# How a helical minibinder meets the Gam surface

The surface that this binder covers on Gam, a protein from Buttiauxella, is mostly helical. A greasy groove runs along it, polar and charged residues line its edges, and loops close off one end. Every structure and every outcome below is computed: the effect on binding is predicted by scoring interfaces that a model built, and nothing here has been measured.

The target's sequence: MNAYRAYDREEYRREDAEALKVLDEEEEAELADQFDNELPLSKLEAMLSSALSADKKAVSQAFMNDVDFQEKAAEFLRYAAETIATNQAKINRSLQ

The binder's starting sequence: SDEEFKILAKKLIEALKELLDFIVEFFEKTPVKYISKKLAKRIKEAIKAWIDMIAEMIPDKELAEGLRKELYKITDEAYEEMKKIVEEKEKAAQ

Structure prediction before any mutation:
């Protein structure tokens, strides 16, 4: 009787902990998507284009249109969004 | 978690370094008449403005400041590389 109850409660605790972990991961992903919208590639491109076009317009166009630049910039911005989101989610959880 | 932040911050630093390496490579491949130390400085300042924006979005300001310093460091290193490339190309063009 008692051994069966202890096992049963531990099983429920494991299931509850797994469900909470999944919800936390979904919350962080939603926050990361929100922050990604605040860090769009087009905004970074506008800031760099302004800096570049002050001297060399033709060079800024070639540089900004390069697929490798765009992919690396997008990866940087996504990791920025995820890094912000994980800390925001931690703060949100502590505030209940 | 703090461990999750550290993992993501490391990935962010690595991603910025790859972007900066692309920009340095662009300077290496570009004829000197299209680049300058002034251009390198403006690129550095634009990237630092983005770093500041990212850091301002991180709620834990101690973690944000630490990350900002690391990202600044690699940005300054890329800037020094770009300046060296411009100087070497200007000397070769004389």
């Amino acid at each position: 009787m008692n051994a069966y109850r202890a096992y049963d409660r531990e099983e429920y605790r494991r299931e509850d902990a797994e469900a909470l972990k999944v919800l936390d991961e979904e919350e962080e992903a939603e926050l990361a998507d929100q922050f990604d919208n605040e860090l769009p590639l087009s905004k970074l491109e506008a800031m760099l284009s302004s800096a570049l076009s002050a001297d060399k317009k033709a060079v800024s166009q070639a540089f900004m249109n390069d697929v490798d630049f765009q992919e690396k910039a997008a990866e940087f911005l996504r990791y920025a969004a995820e890094t912000i989101a994980t800390n925001q989610a931690k703060i949100n959880r502590s505030l209940q | 978690s703090d461990e999750e932040f550290k993992i993501l911050a490391k990935k962010l630093i690595e991603a910025l370094k790859e972007l900066l390496d692309f920009i340095v490579e662009f300077f290496e491949k570009t004829p000197v008449k299209y680049i300058s130390k002034k251009l390198a400085k403006r690129i550095k300042e634009a990237i630092k403005a983005w770093i500041d924006m990212i850091a301002e979005m991180i709620p834990d300001k101690e973690l944000a400041e630490g990350l900002r310093k690391e990202l600044y460091k690699i940005t300054d290193e890329a800037y020094e590389e770009m300046k060296k490339i411009v100087e070497e190309k200007e000397k070769a063009a004389q």

The target's groove is built from Leu39, Leu44, Met47, Phe76, Leu77, Ala80 and Ile84. Phe63 and Phe69 lie towards one end, and Thr83, Thr86 and Asn87 towards the other. The binder lays its first two helices across this surface, and its third helix hardly takes part. Each design below is compared with the parent sequence, meaning the best one so far.

## 1. A46F/I58Y/D60T

After A46F/I58Y/D60T, how well does this binder bind?

Probably about as well as before, so the parent sequence stays as it is. On helix 2, binder Ala46 only grazes the target, while Phe46 packs against Met47 and Leu48. In the loop after that helix, Tyr58 gives up Ile58's contact with Asn87 but hydrogen-bonds to Thr83, and Thr60 adds a hydrogen bond to Asn87 beside the one its backbone already makes. Meanwhile binder Glu4 and the backbone of binder Leu8 lose their hydrogen bonds to Thr86 and Thr83. Those losses may offset the gains.

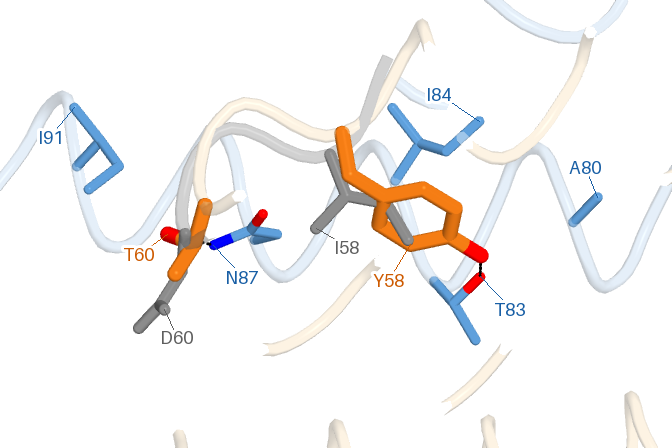
Close-up of I58Y and D60T, with the old side chains in gray, the new ones in orange and the target's Ala80, Thr83, Ile84, Asn87 and Ile91 in blue. Here and below, any dashes link polar atoms that lie close in one sampled model; the discussion ignores those that don't recur across predictions.

## 2. L19E/I54V/L67A

Comment on whether L19E/I54V/L67A favours or disfavours binding to the target.

It strongly disfavours binding, by prediction, and none of the three changes is kept. In the parent sequence, Leu19 on helix 1 packs against the target's Phe69, Lys72 and Ala73, Ile54 on helix 2 sits against Phe76, Ala80 and Ile84, and Leu67 on helix 3 only brushes Thr83. With the changes, the model offers no interface it trusts, so there are no new contacts to read. A charged glutamate probably suits the greasy spot under residue 19 poorly, but the design cannot separate its effect from the other two.

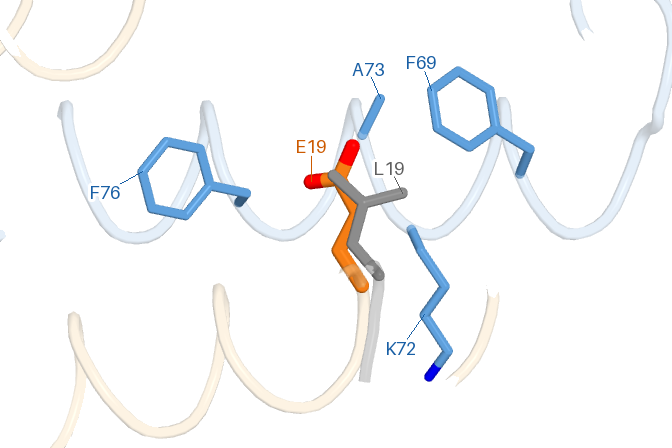
Close-up of L19E, showing the target's Phe69, Lys72, Ala73 and Phe76.

## 3. F5Q/I23V

Does F5Q/I23V strengthen how the binder holds onto the target?

No, predicted binding stays roughly where it was, and neither change is carried forward. Phe5, near the start of helix 1, packs on the target's Thr83, Thr86 and Asn87. Gln5 still packs on the last two, and its side chain hydrogen-bonds to the backbone of Thr83 and to Asn87. Further along the helix, Val23 keeps Ile23's contact with Phe63. The target is polar around residue 5, which may be why a polar side chain can stand in for a greasy one.

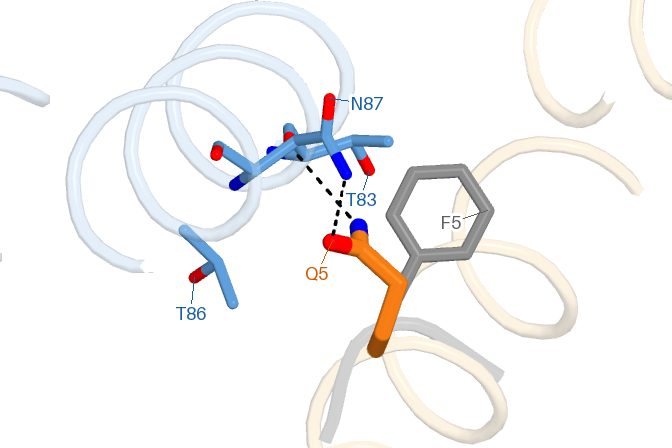
Close-up of F5Q, showing the target's Thr83, Thr86 and Asn87.

## 4. L8P/L12K/F22R

If L8P/L12K/F22R were made, would binding to the target suffer?

Yes, binding would suffer badly, according to the prediction, and the parent sequence is unchanged. All three positions lie on helix 1. Leu8 packs on the target's Glu82, Thr83 and Thr86, Leu12 on Phe76, Tyr79 and Ala80, and Phe22 on Phe63, Asp66, Asp68, Phe69 and Lys72. The model finds no dependable pose for the new version. Proline tends to disrupt helices, and lysine and arginine bring charge to places where greasy side chains packed; any of these could be to blame, and nothing here isolates one.

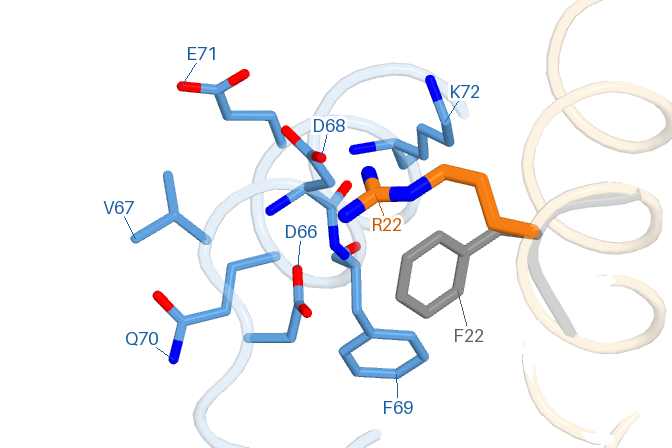
Close-up of F22R, with the variant laid onto the earlier design's pose, showing the target's Asp66, Val67, Asp68, Phe69, Gln70, Glu71 and Lys72.

## 5. S36P/M53Y

Verdict on S36P/M53Y?

Neutral, as far as the prediction can tell, and neither change is adopted. Ser36, in the loop between the first two helices, has no steady partner, whereas Pro36 rests on the target's Asp55. On helix 2, Met53 packs on Lys43. Tyr53 keeps that contact, reaches Leu39, and hydrogen-bonds through its side chain to Lys43 and to the backbone of Glu38. The contacts look richer, yet the predicted binding does not move, and they do not explain why.

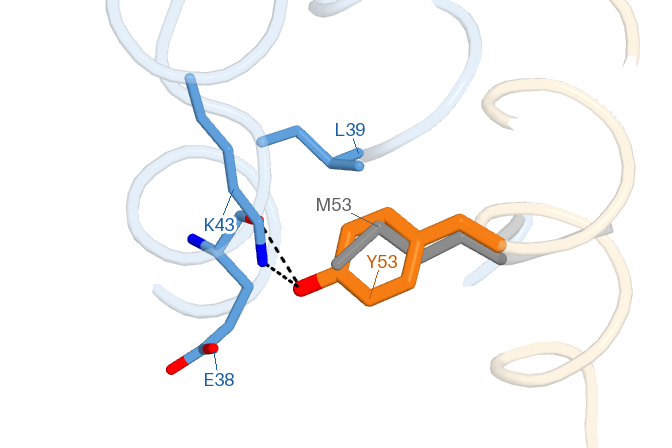
Close-up of M53Y, showing the target's Glu38, Leu39 and Lys43.

## 6. F5Y/M53R/M57L

We would like to know, if possible, whether the F5Y/M53R/M57L variant should be considered a downgrade from the parent sequence.

No, it is essentially a lateral move in the predictions, and the parent sequence stands. On helix 1, Tyr5 packs on the same target residues as Phe5 did: Thr83, Thr86 and Asn87. On helix 2, Arg53 trades Met53's contact with Lys43 for a salt bridge to Glu38 and packing on Leu39, while Leu57 keeps Met57's hold on Leu39 and Ile84 and adds Phe35. A new salt bridge may bring little net gain, because both charges must give up water to form it.

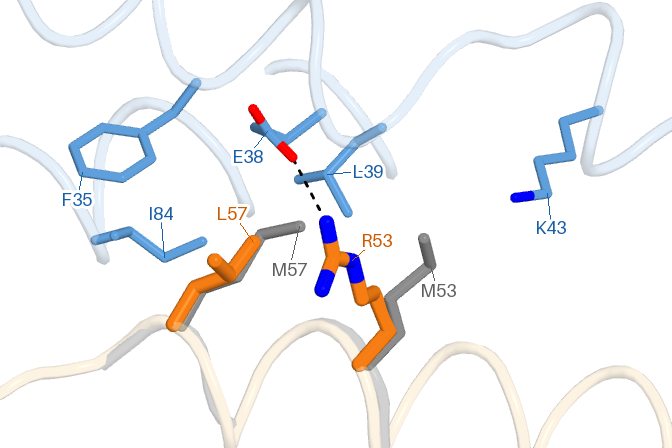
Close-up of M53R and M57L, showing the target's Phe35, Glu38, Leu39, Lys43 and Ile84.

## 7. L16R/P59A

After L16R/P59A, how well does this binder bind?

Probably far less well than before, so both changes are dropped. Leu16, in the middle of helix 1, packs on the target's Phe76. Pro59, in the loop after helix 2, packs on Asn87, Gln88 and Ile91. The model no longer settles on a believable interface, so the fate of those contacts is unknown. A charged arginine is likely a poor replacement for leucine in the greasy groove, though the loss of the proline could also contribute.

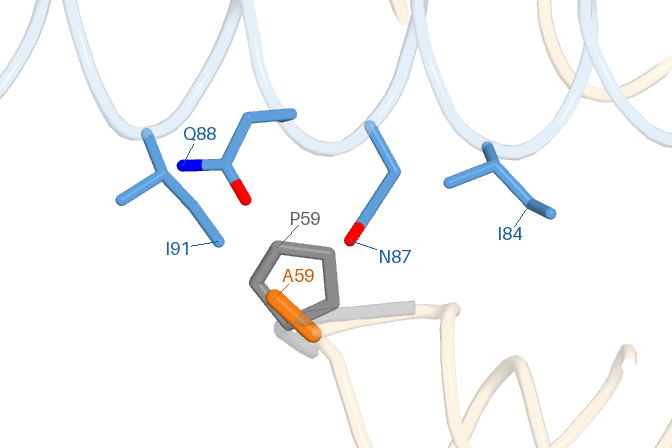
Close-up of P59A, showing the target's Ile84, Asn87, Gln88 and Ile91.

## 8. L16V/I43L/I58M

Comment on whether L16V/I43L/I58M favours or disfavours binding to the target.

It strongly disfavours binding in the predictions, and the parent sequence is retained. This time there is a pose to inspect. On helix 1, Val16 still touches the target's Phe76. On helix 2, Leu43 remains a marginal neighbour of Leu48 and Leu52. In the loop, Met58 keeps Ile84 but loses Asn87. Binder Phe5 and the backbone of binder Leu8 also lose contacts at that end. Similar losses came with I58Y at no predicted cost, so the smaller valine may matter more, but the contacts do not settle it.

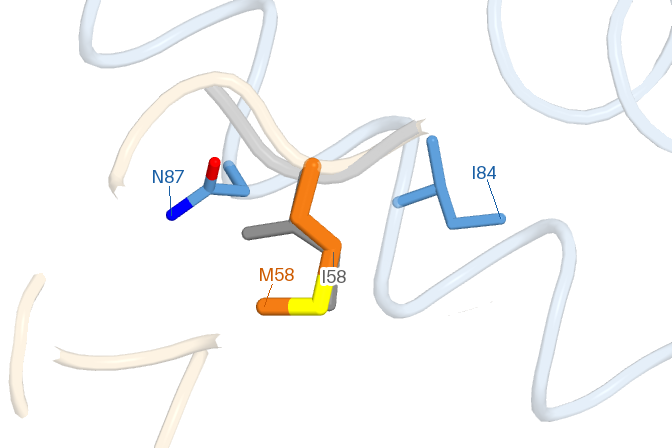
Close-up of I58M, showing the target's Ile84 and Asn87.

## 9. R42N/W50Y

Does R42N/W50Y strengthen how the binder holds onto the target?

Yes, it strengthens binding, by prediction, and both changes enter the parent sequence. Both residues are on helix 2. Arg42 packs on the target's Ala51; Asn42 does too, and its side chain also hydrogen-bonds to that residue's backbone. Tyr50 keeps all of Trp50's packing, on Leu39, Lys43, Leu44, Met47 and Leu77, and its side chain hydrogen-bonds to the backbone of Leu39 and Pro40. Adding polar bonds without giving up packing is a plausible reason for the gain, which the two changes share.

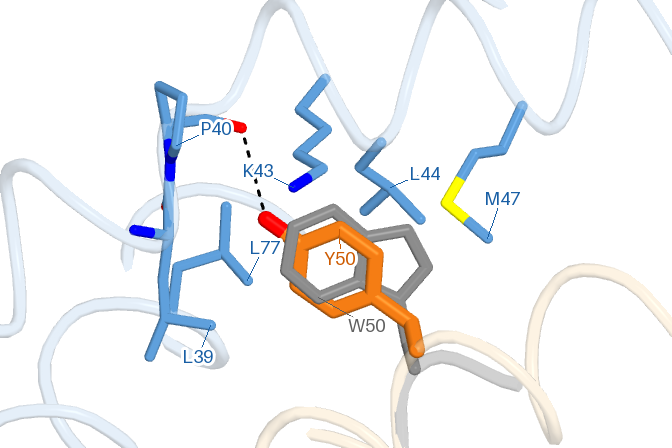
Close-up of W50Y, showing the target's Leu39, Pro40, Lys43, Leu44, Met47 and Leu77.

## 10. E4K/Y34D/M53I

If E4K/Y34D/M53I were made, would binding to the target suffer?

No, binding would actually improve, the prediction says, and all three changes are kept. At the start of helix 1, Glu4 sits close to the target's Glu28, a like charge, while hydrogen-bonding to Thr86. Lys4 gives up that bond and forms a salt bridge with Glu28. In the loop before helix 2, Asp34 still packs on Val59 as Tyr34 did, and on helix 2, Ile53 moves from Lys43 to Met47. Replacing repulsion with attraction at Glu28 is the likeliest help, though it was not tested alone.

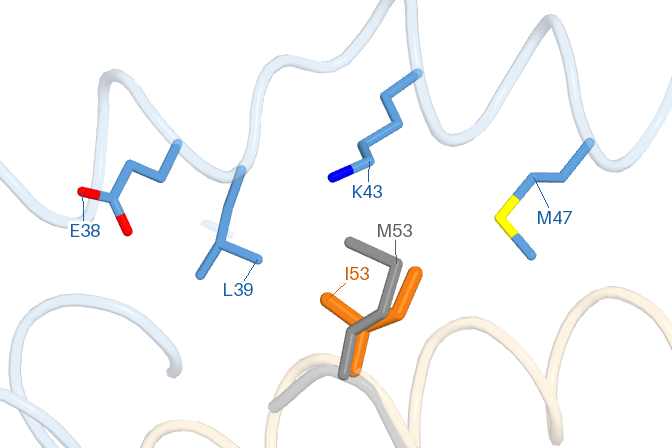
Close-up of M53I, showing the target's Glu38, Leu39, Lys43 and Met47.

## 11. L12A/Y50M/D60E

Verdict on L12A/Y50M/D60E?

Neutral, by prediction, so the parent sequence does not change. On helix 1, Ala12 keeps Leu12's contacts with the target's Phe76 and Tyr79 but loses Ala80. On helix 2, Met50 packs just where Tyr50 did, without the hydrogen bonds to the backbone of Leu39 and Pro40. In the loop, Glu60 keeps the backbone hydrogen bond to Asn87 and adds a salt bridge to Lys90 and packing on Ile91. The new contacts at residue 60 may make up for what the other two give away.

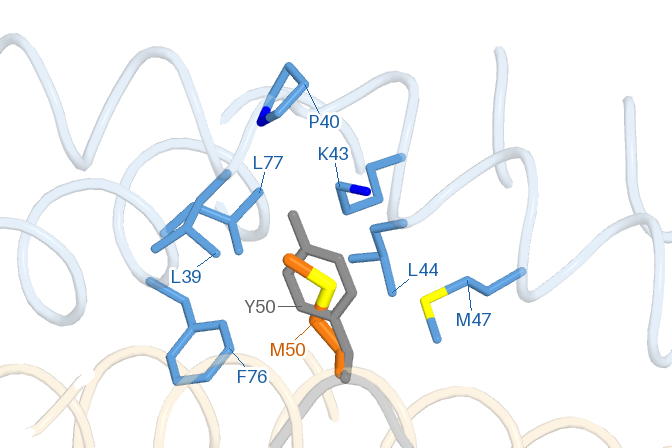
Close-up of Y50M, showing the target's Leu39, Pro40, Lys43, Leu44, Met47, Phe76 and Leu77.

## 12. E18A/I53L/I54K

We would like to know, if possible, whether the E18A/I53L/I54K variant should be considered a downgrade from the parent sequence.

Yes, a downgrade, according to the prediction, and nothing is carried over. On helix 1, Ala18 packs on the target's Lys72, which Glu18 only grazed. On helix 2, Leu53 keeps Met47 and adds Leu39. Beside it, Lys54 hydrogen-bonds to the backbone of Leu39 and still touches Leu39, Ala80 and Ile84, but loses Ile54's contact with Phe76. A charged lysine in such greasy company is the likeliest weakness, though the changes were made together.

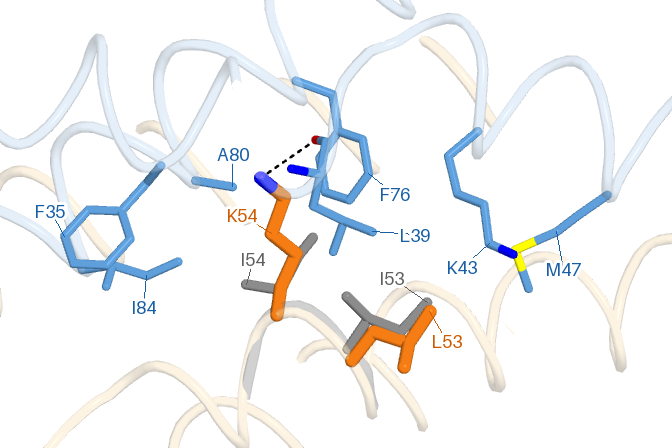
Close-up of I53L and I54K, showing the target's Phe35, Leu39, Lys43, Met47, Phe76, Ala80 and Ile84.

## 13. N42S/Y50F/I54L

After N42S/Y50F/I54L, how well does this binder bind?

Probably about as well as before, and the parent sequence holds its place. All three residues are on helix 2. Ser42 keeps Asn42's packing on the target's Ala51 and the side-chain hydrogen bond to its backbone. Phe50 loses Tyr50's hydrogen bonds to the backbone of Leu39 and Pro40 but keeps the packing and adds Phe76. Leu54 holds Leu39 and Phe76 while letting go of Ala80 and Ile84. Each newcomer resembles the residue it replaces, which may be why little shifts.

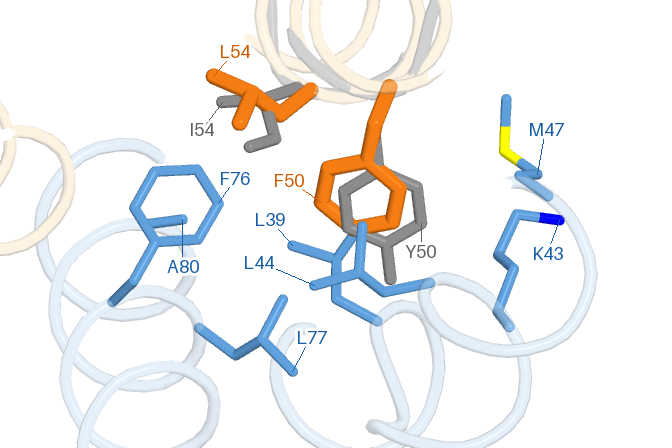
Close-up of Y50F and I54L, showing the target's Leu39, Lys43, Leu44, Met47, Phe76, Leu77 and Ala80.

## 14. L8K/M57K

Comment on whether L8K/M57K favours or disfavours binding to the target.

It does neither, as far as predicted, and the two changes are left out. On helix 1, Lys8 keeps the backbone hydrogen bond to the target's Thr83, loses Leu8's packing on Thr86, and forms a salt bridge with Glu82. Near the end of helix 2, Lys57 holds on to Leu39 and Ile84 as Met57 did and adds a salt bridge to Glu38. With an acidic partner in reach of each lysine, the new attractions may pay for the lost greasy contact.

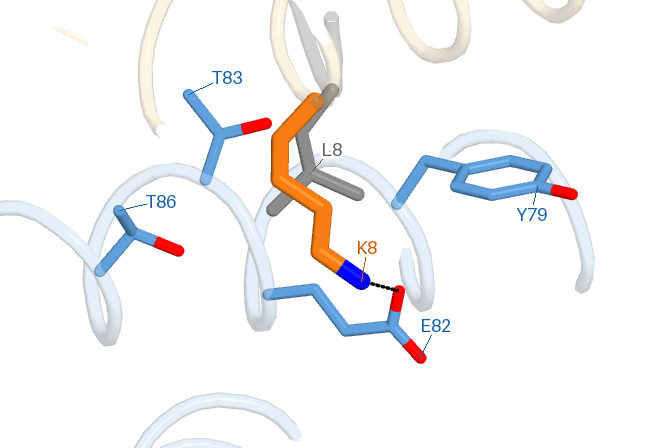
Close-up of L8K, showing the target's Tyr79, Glu82, Thr83 and Thr86.

## 15. E18D/F22W/L39M

Does E18D/F22W/L39M strengthen how the binder holds onto the target?

Yes, it strengthens binding in the predictions, and all three changes join the parent sequence. On helix 1, Asp18 stays at the margin of the target's Lys72, as Glu18 did. Trp22 keeps Phe22's packing on Phe63, Asp66, Phe69 and Lys72, loses Asp68, and gains a hydrogen bond to Asp66. At the start of helix 2, Met39 still packs on Leu52. Trp22 shows the clearest new contact, a polar bond added to aromatic packing, so it may contribute most, but no variant isolates it.

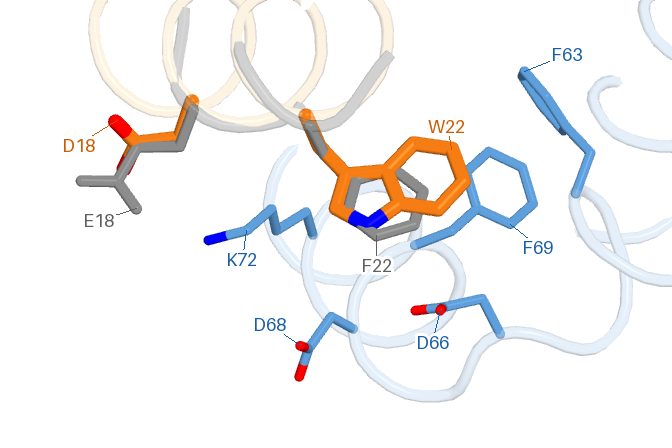
Close-up of E18D and F22W, showing the target's Phe63, Asp66, Asp68, Phe69 and Lys72.

## 16. W22Y/I53W

If W22Y/I53W were made, would binding to the target suffer?

Yes, binding would suffer, by prediction, so Trp22 and Ile53 remain. On helix 1, Tyr22 keeps all of Trp22's partners on the target, including the hydrogen bond to Asp66, and touches Asp68 as well. On helix 2, Ile53 only skims Leu39 and Lys43, while Trp53 packs firmly on Lys43. Read contact by contact, nothing looks worse, so the contacts do not explain the drop.

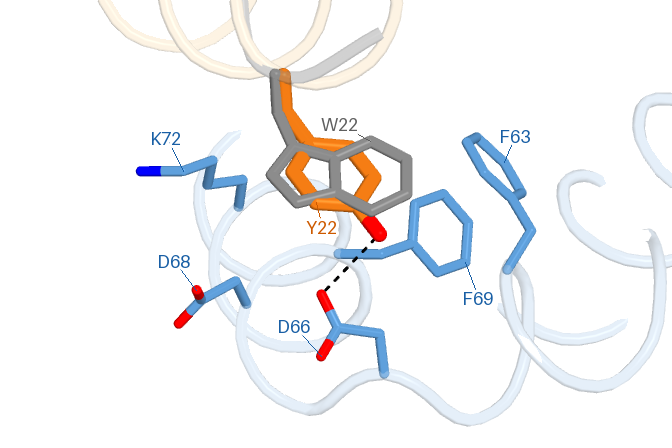
Close-up of W22Y, showing the target's Phe63, Asp66, Asp68, Phe69 and Lys72.

## 17. D2T/K33M/I58L

Verdict on D2T/K33M/I58L?

Neutral in the predictions, and the parent sequence goes on unaltered. Ahead of helix 1, Thr2 replaces Asp2's salt bridge to the target's Lys90 with a hydrogen bond. In the loop after that helix, Met33 keeps the hydrogen bond to Lys56, which comes from the binder's backbone. In the loop after helix 2, Leu58 packs on Ile84 and Asn87 just as Ile58 did. The main partners all survive in some form, which probably explains the small effect.

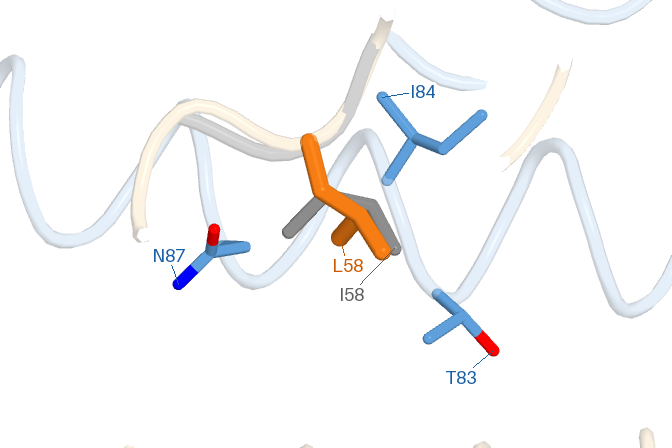
Close-up of I58L, showing the target's Thr83, Ile84 and Asn87.

## 18. A15V/D34V/A46L

We would like to know, if possible, whether the A15V/D34V/A46L variant should be considered a downgrade from the parent sequence.

Yes, a downgrade, the prediction suggests, and none of it is kept. On helix 1, Val15 holds Ala15's contacts with the target's Glu75 and Phe76 and adds Tyr79. In the loop, Val34 packs on Val59 as Asp34 did, and on helix 2, Leu46 keeps Met47 and adds Ala51. Elsewhere, the backbone of binder Leu8 loses its hydrogen bond to Thr83, and binder Phe26 loses Ala62. Bulkier side chains may crowd the fit, but the contacts alone do not prove it.

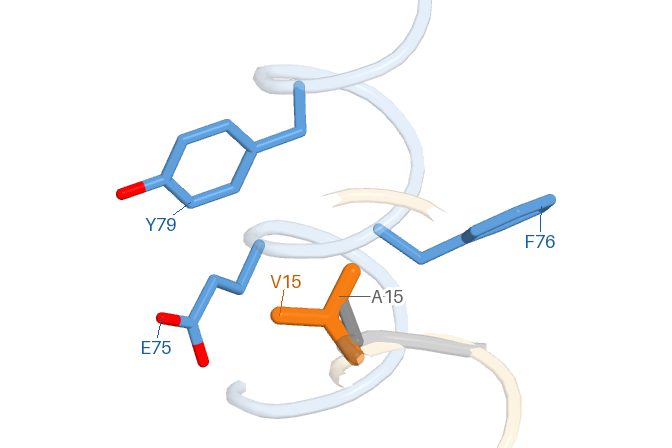
Close-up of A15V, showing the target's Glu75, Phe76 and Tyr79.

## What this target wants from a binder

The best design overall is the parent sequence as it stands after E18D/F22W/L39M, which also carries R42N/W50Y and E4K/Y34D/M53I. It is predicted to bind far better than the starting sequence.

The final sequence: SDEKFKILAKKLIEALKDLLDWIVEFFEKTPVKDISKKMAKNIKEAIKAYIDIIAEMIPDKELAEGLRKELYKITDEAYEEMKKIVEEKEKAAQ

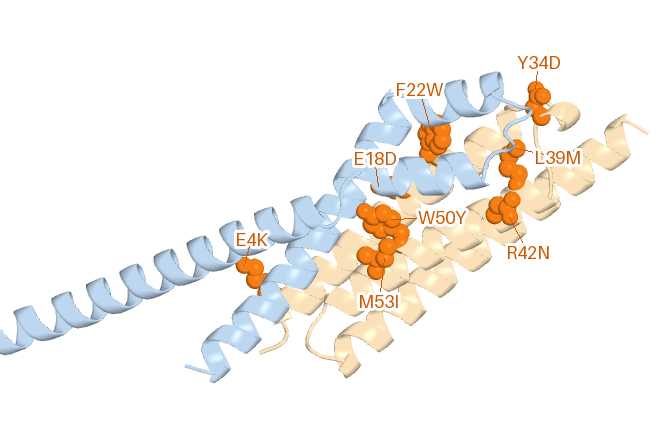
The whole final complex, with the target in pale blue, the binder in pale orange and the side chains that differ from the start as orange spheres.

The predictions favor a greasy core on the binder's helix 1. Leu16 faces the target's Phe76, and both designs that altered it fell far behind, though always with other changes present. Leu19 seems to want to stay greasy too. Position 22 favors a large aromatic: tryptophan came with a gain, tyrosine with a loss, and arginine with a collapse, each in company.

On helix 2, position 50 needs a sizeable side chain that packs on Leu39, Leu44, Met47 and Leu77. Tyrosine is the favored choice, while phenylalanine and methionine appear tolerable. Position 54 favors isoleucine or leucine over lysine. Position 42 suits a small polar residue beside Ala51.

Charge pays where it meets its opposite, as Lys4 does with the target's Glu28. Positions 2, 5 and 60 look forgiving, and position 8 accepts lysine near Glu82. What the predictions advise against is charge facing the greasy groove, proline within helix 1, and the assumption that more contacts must mean tighter binding.